Nanobody mutations against a universal stress protein

The binder covers a helical surface on the universal stress protein of Candidatus Nitrosotenuis sp., where greasy side chains lie among charged and polar ones. It is a nanobody (VHH) of 118 residues. Every structure and every effect on binding described here is computed rather than measured.

Target sequence: MNVKKILVPLDGSNCSKRALNLAISLAKNKDITISGINVLKIPMVYTNKIKKQAKIFSEIIIDDASETAKRNEIPFKTRIISNGYAGKEIVQYAEKNKFDLIIMGSRGPHPIAEMFLGSIANYVVTKSKIPVMIVK

Starting binder: QVQLVESGGGLVQAGGSLRLSCAASGSISNRKWDGWYRQAPGKERELVAAIYSSDGDTYYADSVKGRFTISRDNAKNTVYLQMNSLKPEDTAVYYCAAWGRRGLLRYWGQGTQVTVSS

The two are predicted to dock like this:
């Protein structure tokens, strides 16, 4: 496997945290960089306060991931993308920046019990030309 | 070396209130945000509330919005969590955290138990 750049979508869910930990494990003692991406979720009807609260949450998600990578001495880059459907933004970002692998959680922060795969993960698996690893 | 010490936990009946305090024993340079997390038995730790150092903006988890209020007293180097209208599902160990910008370091308290009886 010739993997140099791994993309990890982060949404604060436990699945996404496990995905980051797997990426870190694969990168350990190797010339691999990890990028964490969060797609800012803003409700369709919003105020400046709601927008700012969404930004705060995204920064906390990214800060938590950065601390985890730093403790493991793994090079870690971050990106928060404002607006857009998360699945589309993840695929476009991965392709434009020539990532070798996407490692992501199977479900978002609010899974439905009988759900096999969350809508964002399903979109990424279906649309990505880059290999995708799903972490439960 | 910074230490965070939580206090104010305890047993309370549903519908009651508690105020948690988190006192820092040292200075955190380039402080970014302070927050409260909680962990119920058998569950993973979750963010409950956060407050930014720069402008005092706040975040609340949906499960506590309208019931909990985070605040900060800079003179006392203390962060508070006012918990109103408590429910049995709020039962957890509550941890405070403070985040410095430099080095991406997060400081944790030891935790304080909150138990809400029906």
């Amino acid at each position: 496997m010739n993997v140099k750049k791994i993309l990890v979508p982060l949404d604060g869910s436990n699945c996404s945290k496990r995905a980051l930990n797997l990426a870190i494990s694969l990168a350990k003692n190797k010339d691999i960089t990890i990028s964490g991406i969060n797609v800012l979720k803003i409700p369709m009807v919003y105020t400046n306060k709601i927008k700012k609260q969404a930004k705060i949450f995204s920064e906390i998600i990214i800060d938590d991931a950065s601390e985890t990578a730093k403790r493991n001495e793994i090079p870690f880059k971050t990106r928060i993308i404002s607006n857009g459907y998360a699945g589309k933004e993840i695929v476009q970002y991965a392709e434009k920046n020539k990532f070798d692998l996407i490692i992501m959680g199977s479900r978002g922060p609010h899974p439905i019990a009988e759900m096999f795969l969350g809508s964002i993960a399903n979109y990424v698996v279906t649309k990505s030309k880059i290999p995708v690893m799903i972490v439960k | 070396q910074v230490q965070l010490v939580e206090s104010g936990g305890g047993l309370v009946q549903a519908g009651g209130s508690l105020r948690l305090s988190c006192a820092a024993s040292g200075s955190i340079s380039n402080r970014k945000w302070d927050g409260w997390y909680r962990q119920a038995p058998g569950k993973e730790r979750e963010l409950v509330a956060a407050i930014y150092s720069s402008d005092g903006d706040t975040y609340y988890a949906d499960s506590v919005k309208g019931r909990f209020t985070i605040s900060r007293d800079n003179a006392k180097n203390t962060v508070y969590l006012q918990m109103n209208s408590l429910k049995p599902e709020d039962t957890a160990v509550y941890y405070c955290a403070a985040w410095g910008r430099r080095g991406l370091l997060r400081y944790w308290g030891q935790g304080t138990q909150v138990t809400v009886s029906s």

Numbering is sequential along each chain, with no antibody scheme applied. Each variant is built on the best design so far, called the reference, and compared with it.

1. The binder's R106, in CDR3, forms salt bridges with target D64 and E67 and rests against E67. Would R106M be predicted to mature affinity? No, predicted affinity erodes, and the starting design remains the reference. The variant has no reliable modelled pose. Methionine cannot pair with the acids, and in this starting loop nothing seems to make up for that.

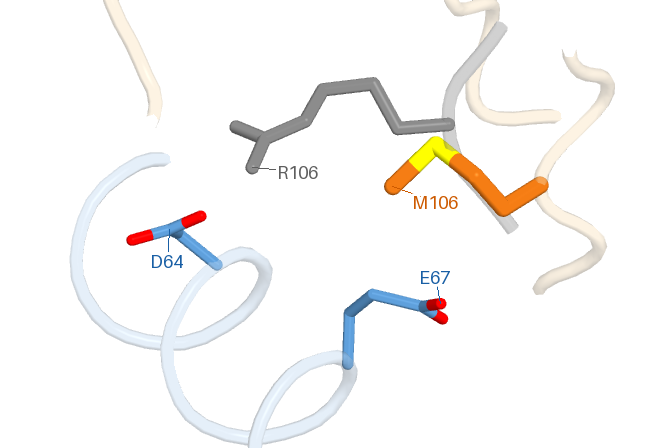
R106M near target D64 and E67, with the old side chain in gray, the new one in orange and target residues in blue. Here and below, any dashes link polar atoms that lie close in one sampled model; the text goes by what most predictions agree on, which may be fewer bonds.

2. G103, in CDR3, only grazes target K70. Does G103E help, hurt or leave predicted binding alone? It helps greatly, and this variant becomes the reference. E103 makes a backbone hydrogen bond with K70. Elsewhere, binder Y59 gains contact with target I56, while binder D55 loses its salt bridge to K52 and binder T58 its backbone hydrogen bond to Q53. Replacing glycine may steady the loop, and an acid may suit the nearby lysine, although no salt bridge appears.

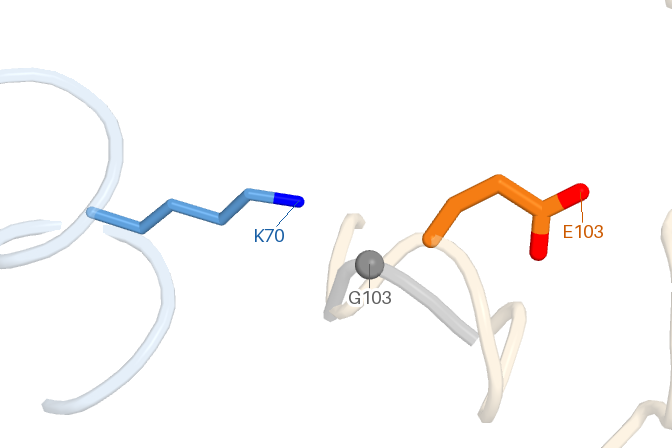
G103E beside target K70.

3. L105, in CDR3, lies against target E67 and R71. True or false: L105R is expected to cost the binder some binding. False; predicted binding is retained at about the same level, and the reference stands. R105 keeps the E67 contact but not the one with R71, while binder L47 and Y59 pick up target F57 and Q53, respectively. These shifts may cancel out.

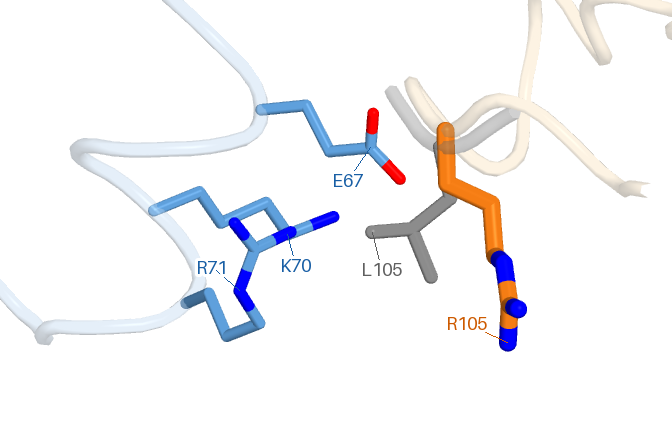
L105R with target E67, K70 and R71.

4. Y52, in CDR2, leans on target I56 and hydrogen-bonds to E59. Does the Y52E variant gain or lose predicted affinity? It loses a great deal and is set aside. No convincing pose emerges. Glutamate is probably a poor cover for the greasy I56, and it would bring negative charge close to E59.

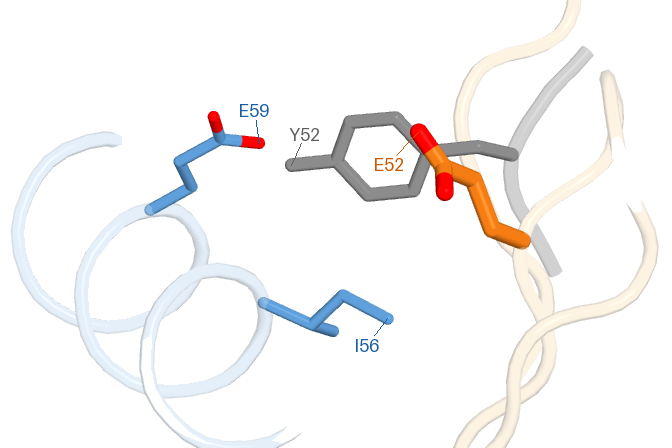
Y52E with target I56 and E59.

5. In CDR3, W99 rests on target D63 and E67. R106 lies against D64, forms salt bridges with D64 and E67, and makes a backbone hydrogen bond with E67. Is predicted binding lower or higher after W99Y and R106L together? Higher, and both mutations enter the reference. Y99 keeps the D63 contact and L106 sits against E67, while binder L47 and Y59 gain target F57 and Q53, respectively. The smaller side chains may let the binder settle better, though neither can be credited alone. The salt bridges at 106 appear dispensable in this setting.

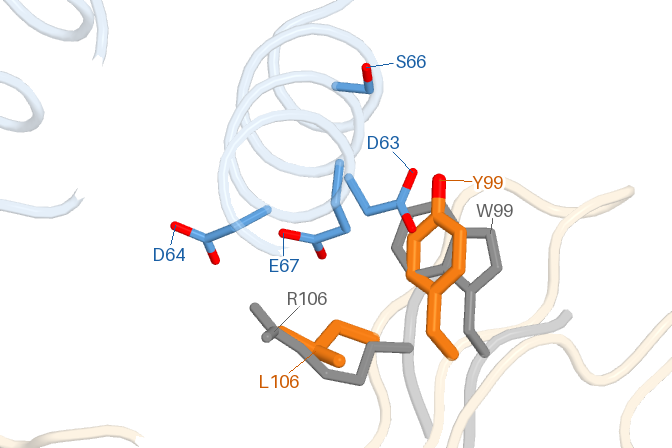
W99Y and R106L with target D63, D64, S66 and E67.

6. D55, in CDR2, has no stable contact with the target in the reference. Would D55N count as an affinity-maturing change in the predictions? No, predicted affinity stays flat, and the mutation is not kept. N55 also finds no lasting partner, so the charge here probably matters little.

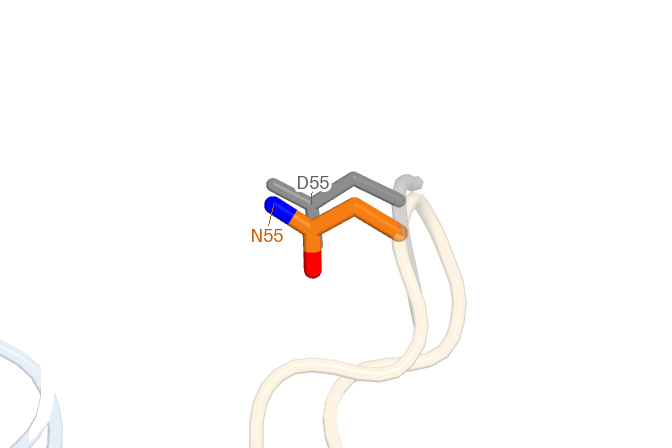
D55N, with no target residue close enough to draw.

7. N30, in CDR1, makes no consistent contact with the target. Is N30S predicted to be helpful, harmful or neutral? Harmful, so the reference keeps N30. S30 makes no consistent contact either, and the contacts do not explain the loss.

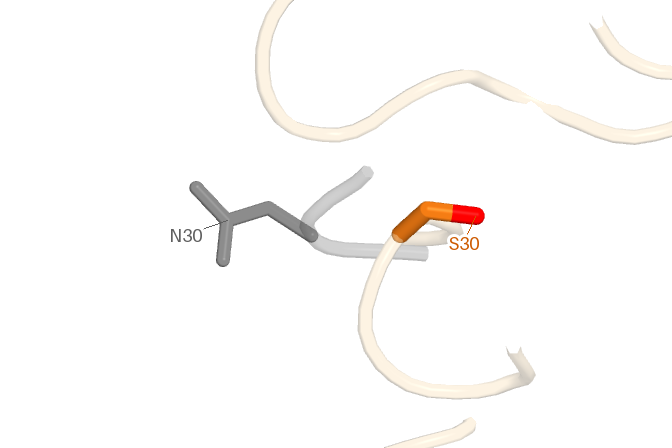
N30S, with the old binder laid onto the new pose and no target residue close enough to draw.

8. Y59, in CDR2, spreads over target Q53, I56 and F57. True or false: Y59D would give up some predicted binding. True, much of it is lost, and the variant is dropped. Its modelled pose is unreliable. A short, charged aspartate presumably cannot replace a broad ring over the hydrophobic I56 and F57.

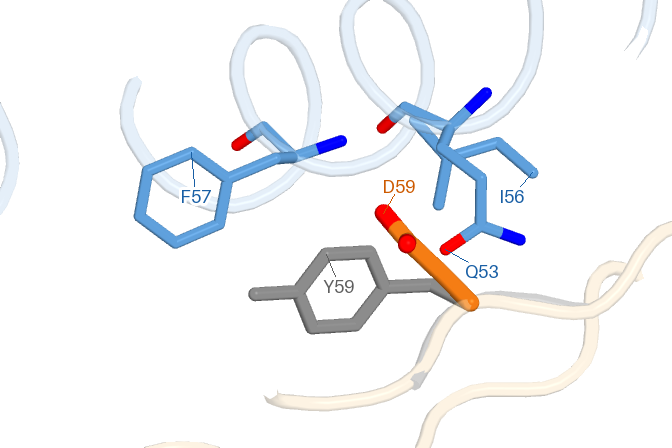
Y59D laid onto the earlier design's pose, with target Q53, I56 and F57.

9. W33, in CDR1, covers target I60 and hydrogen-bonds to D63, while D57, in CDR2, forms a salt bridge with target K52. Does a variant with W33Q and D57W gain or lose predicted affinity? It loses heavily, and neither mutation is kept. The binder cannot be placed with confidence. Losing the large ring over I60, the charge pair with K52, or both could be responsible.

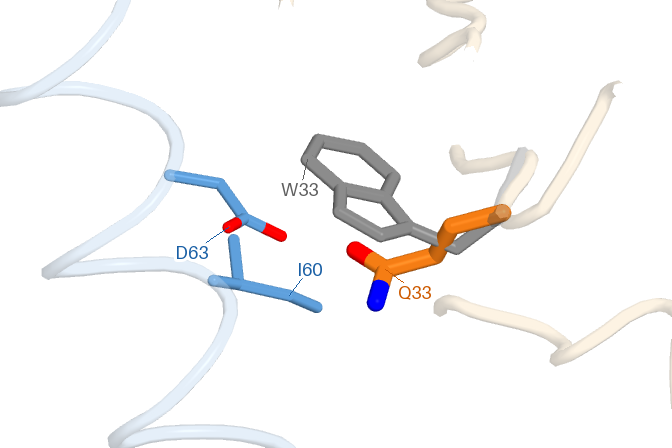
W33Q laid onto the earlier design's pose, with target I60 and D63.

10. Binder D57 pairs with target K52, and L104, in CDR3, rests on target K70. Is predicted binding lower or higher after D57W with L104Q? Lower, and the reference is unchanged. W57 lies on Q53 and I56, Q104 hardly reaches K70, and binder D55 takes over the salt bridge to K52. Binder Y59 loses I56, and hydrogen bonds disappear between binder E44 and target N14 and, through the backbone, between binder Y60 and target Q53. Tryptophan may crowd Y59, or glutamine may fit K70 poorly; their effects cannot be separated.

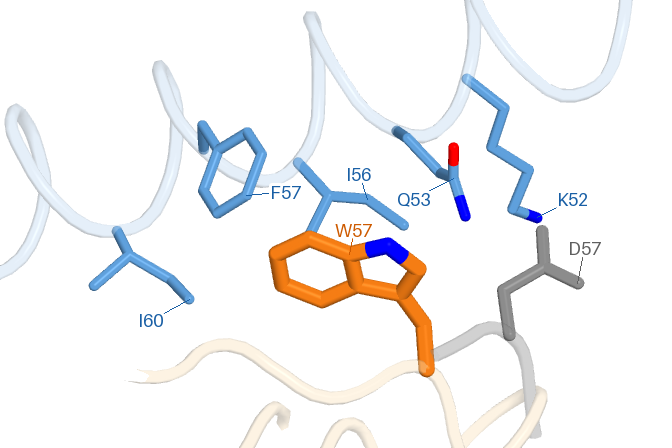
D57W with target K52, Q53, I56, F57 and I60.

11. Binder W33 sits on target I60 and donates a hydrogen bond to D63. Would W33H be expected to mature affinity? No, predicted affinity erodes sharply, and W33 stays. H33 still touches I60 and still bonds to D63, so the contacts alone do not account for the drop. The larger, more hydrophobic ring of tryptophan may fill this site better.

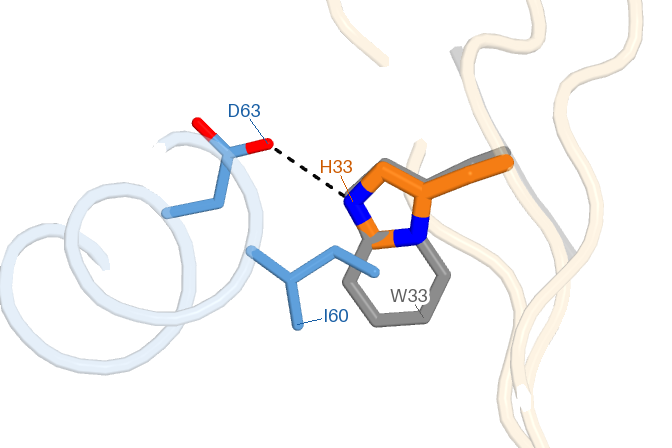
W33H with target I60 and D63.

12. Binder Y52 contacts target I56 and hydrogen-bonds to E59. How does Y52L rate for predicted binding: helpful, harmful or neutral? Neutral, and the reference keeps tyrosine. L52 holds on to I56 without the hydrogen bond. Taken with Y52E, this suggests that nonpolar cover for I56 matters more than the bond to E59.

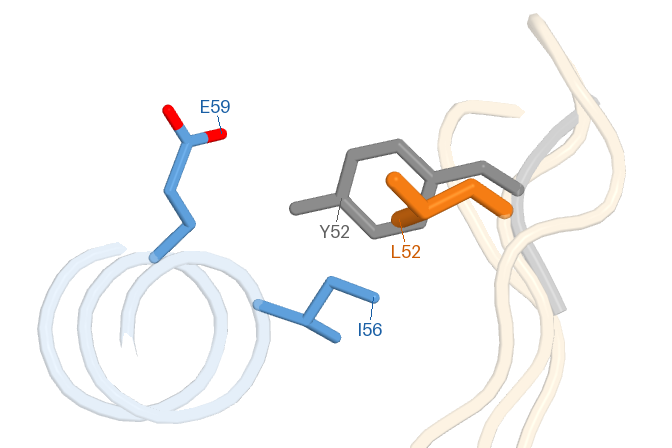
Y52L with target I56 and E59.

13. Binder Y59 lies across target Q53, I56 and F57, and Y99, in CDR3, rests on target D63. True or false: Y59I with Y99H is predicted to cost binding. True, the predicted loss is large, and both tyrosines stay. No dependable pose is found. Isoleucine may lack the reach of a flat ring, consistent with Y59D, but the histidine could also be responsible.

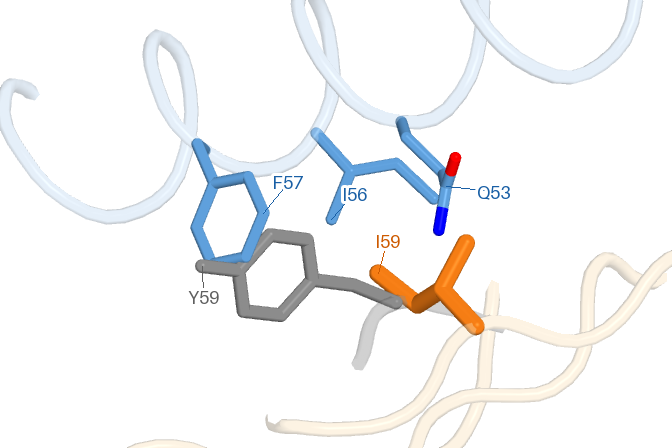
Y59I with target Q53, I56 and F57.

14. The ring of binder W33 meets target I60 and bonds to D63. Does the W33M variant gain or lose predicted affinity? It loses much of it and is discarded. The modelled pose is uncertain. Methionine is hydrophobic but has neither the broad ring nor a hydrogen-bond donor. Together with W33H, this suggests the site needs the bulk and shape of tryptophan.

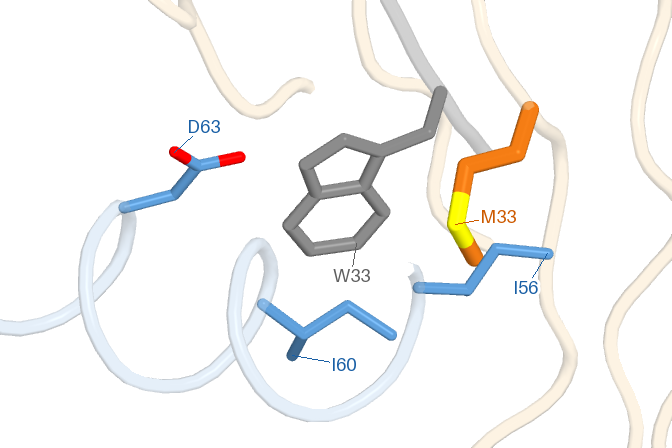
W33M with target I56, I60 and D63.

15. L104, in CDR3, lies against target K70. Is predicted binding lower or higher after L104V? Higher, and this variant becomes the reference. V104 nestles against S66, E67 and K70, and binder K32 gains a salt bridge to target E59. The shorter, branched side chain may let the loop lie closer to the helix.

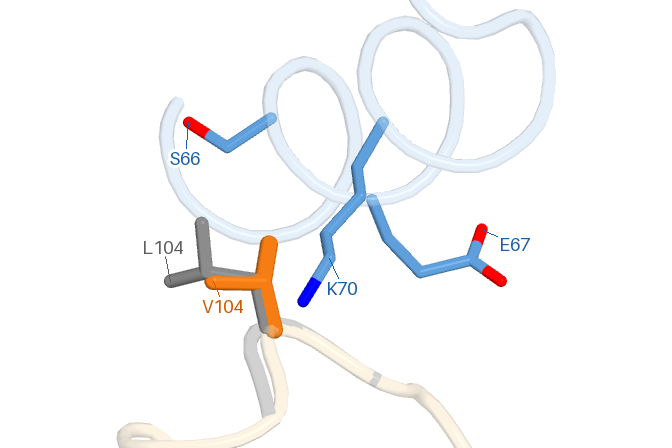
L104V with target S66, E67 and K70.

16. Binder N30 has no lasting contact with the target. Would N30A be predicted to mature affinity? No, predicted affinity is essentially flat, and the reference stands. A30 makes no stable contact either, and binder L106 loses touch with target D64. The contacts do not show why alanine is tolerated here when serine is not.

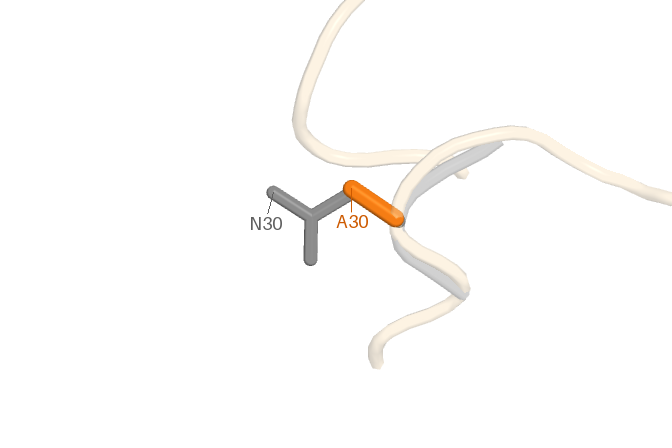
N30A, with no target residue close enough to draw.

17. Neither N30, in CDR1, nor R101, in CDR3, holds a stable contact with the target. Do N30A and R101P together help, hurt or leave predicted binding alone? They hurt greatly, and neither is kept. The variant has no trustworthy pose. Since N30A alone is neutral, proline is the likely cause, perhaps because its rigid backbone distorts the loop that carries E103, V104 and L106.

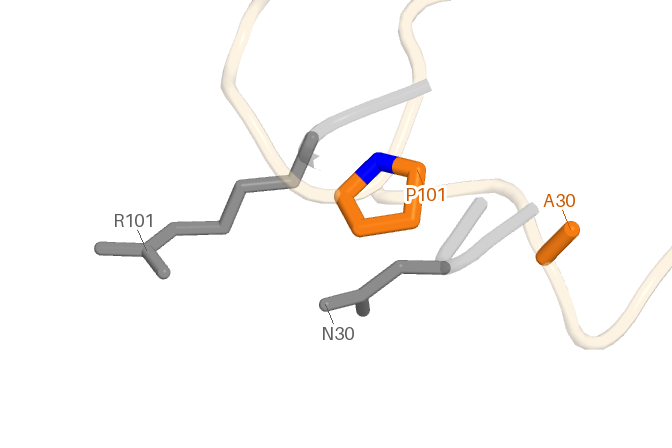
N30A and R101P laid onto the earlier design's pose, with no target residue close enough to draw.

The best design overall is variant 15, which carries W99Y, G103E, L104V and R106L. Its predicted binding is far better than that of the starting design, and its interface is modelled with confidence.

Final binder: QVQLVESGGGLVQAGGSLRLSCAASGSISNRKWDGWYRQAPGKERELVAAIYSSDGDTYYADSVKGRFTISRDNAKNTVYLQMNSLKPEDTAVYYCAAYGRREVLLYWGQGTQVTVSS

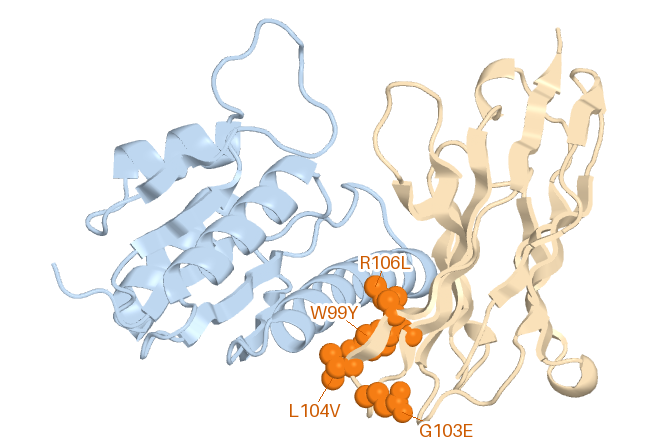
The final complex, with the target in pale blue, the binder in pale orange and side chains that differ from the start as orange spheres.

The predictions favor a binder that covers the target's hydrophobic I56, F57 and I60. Tryptophan at binder position 33 lies over I60 and bonds to D63, tyrosine at 59 spans Q53, I56 and F57, and either tyrosine or leucine at 52 covers I56. The binder's framework L47 also meets F57 and I60. Around this patch, binder K32 pairs with target E59 and D63, binder D57 with K52, and binder E44 bonds to N14, though none of these is tested alone.

Along the target helix from D63 to K70, the predictions favor glutamate at binder position 103 and a compact valine at 104, along with tyrosine at 99 and leucine at 106 as a pair. Binder positions 55 and 105 tolerate the mutations tried. The predictions disfavor acids at 52 or 59, smaller replacements for W33, serine at 30, methionine at 106 in the starting loop and, most likely, proline at 101.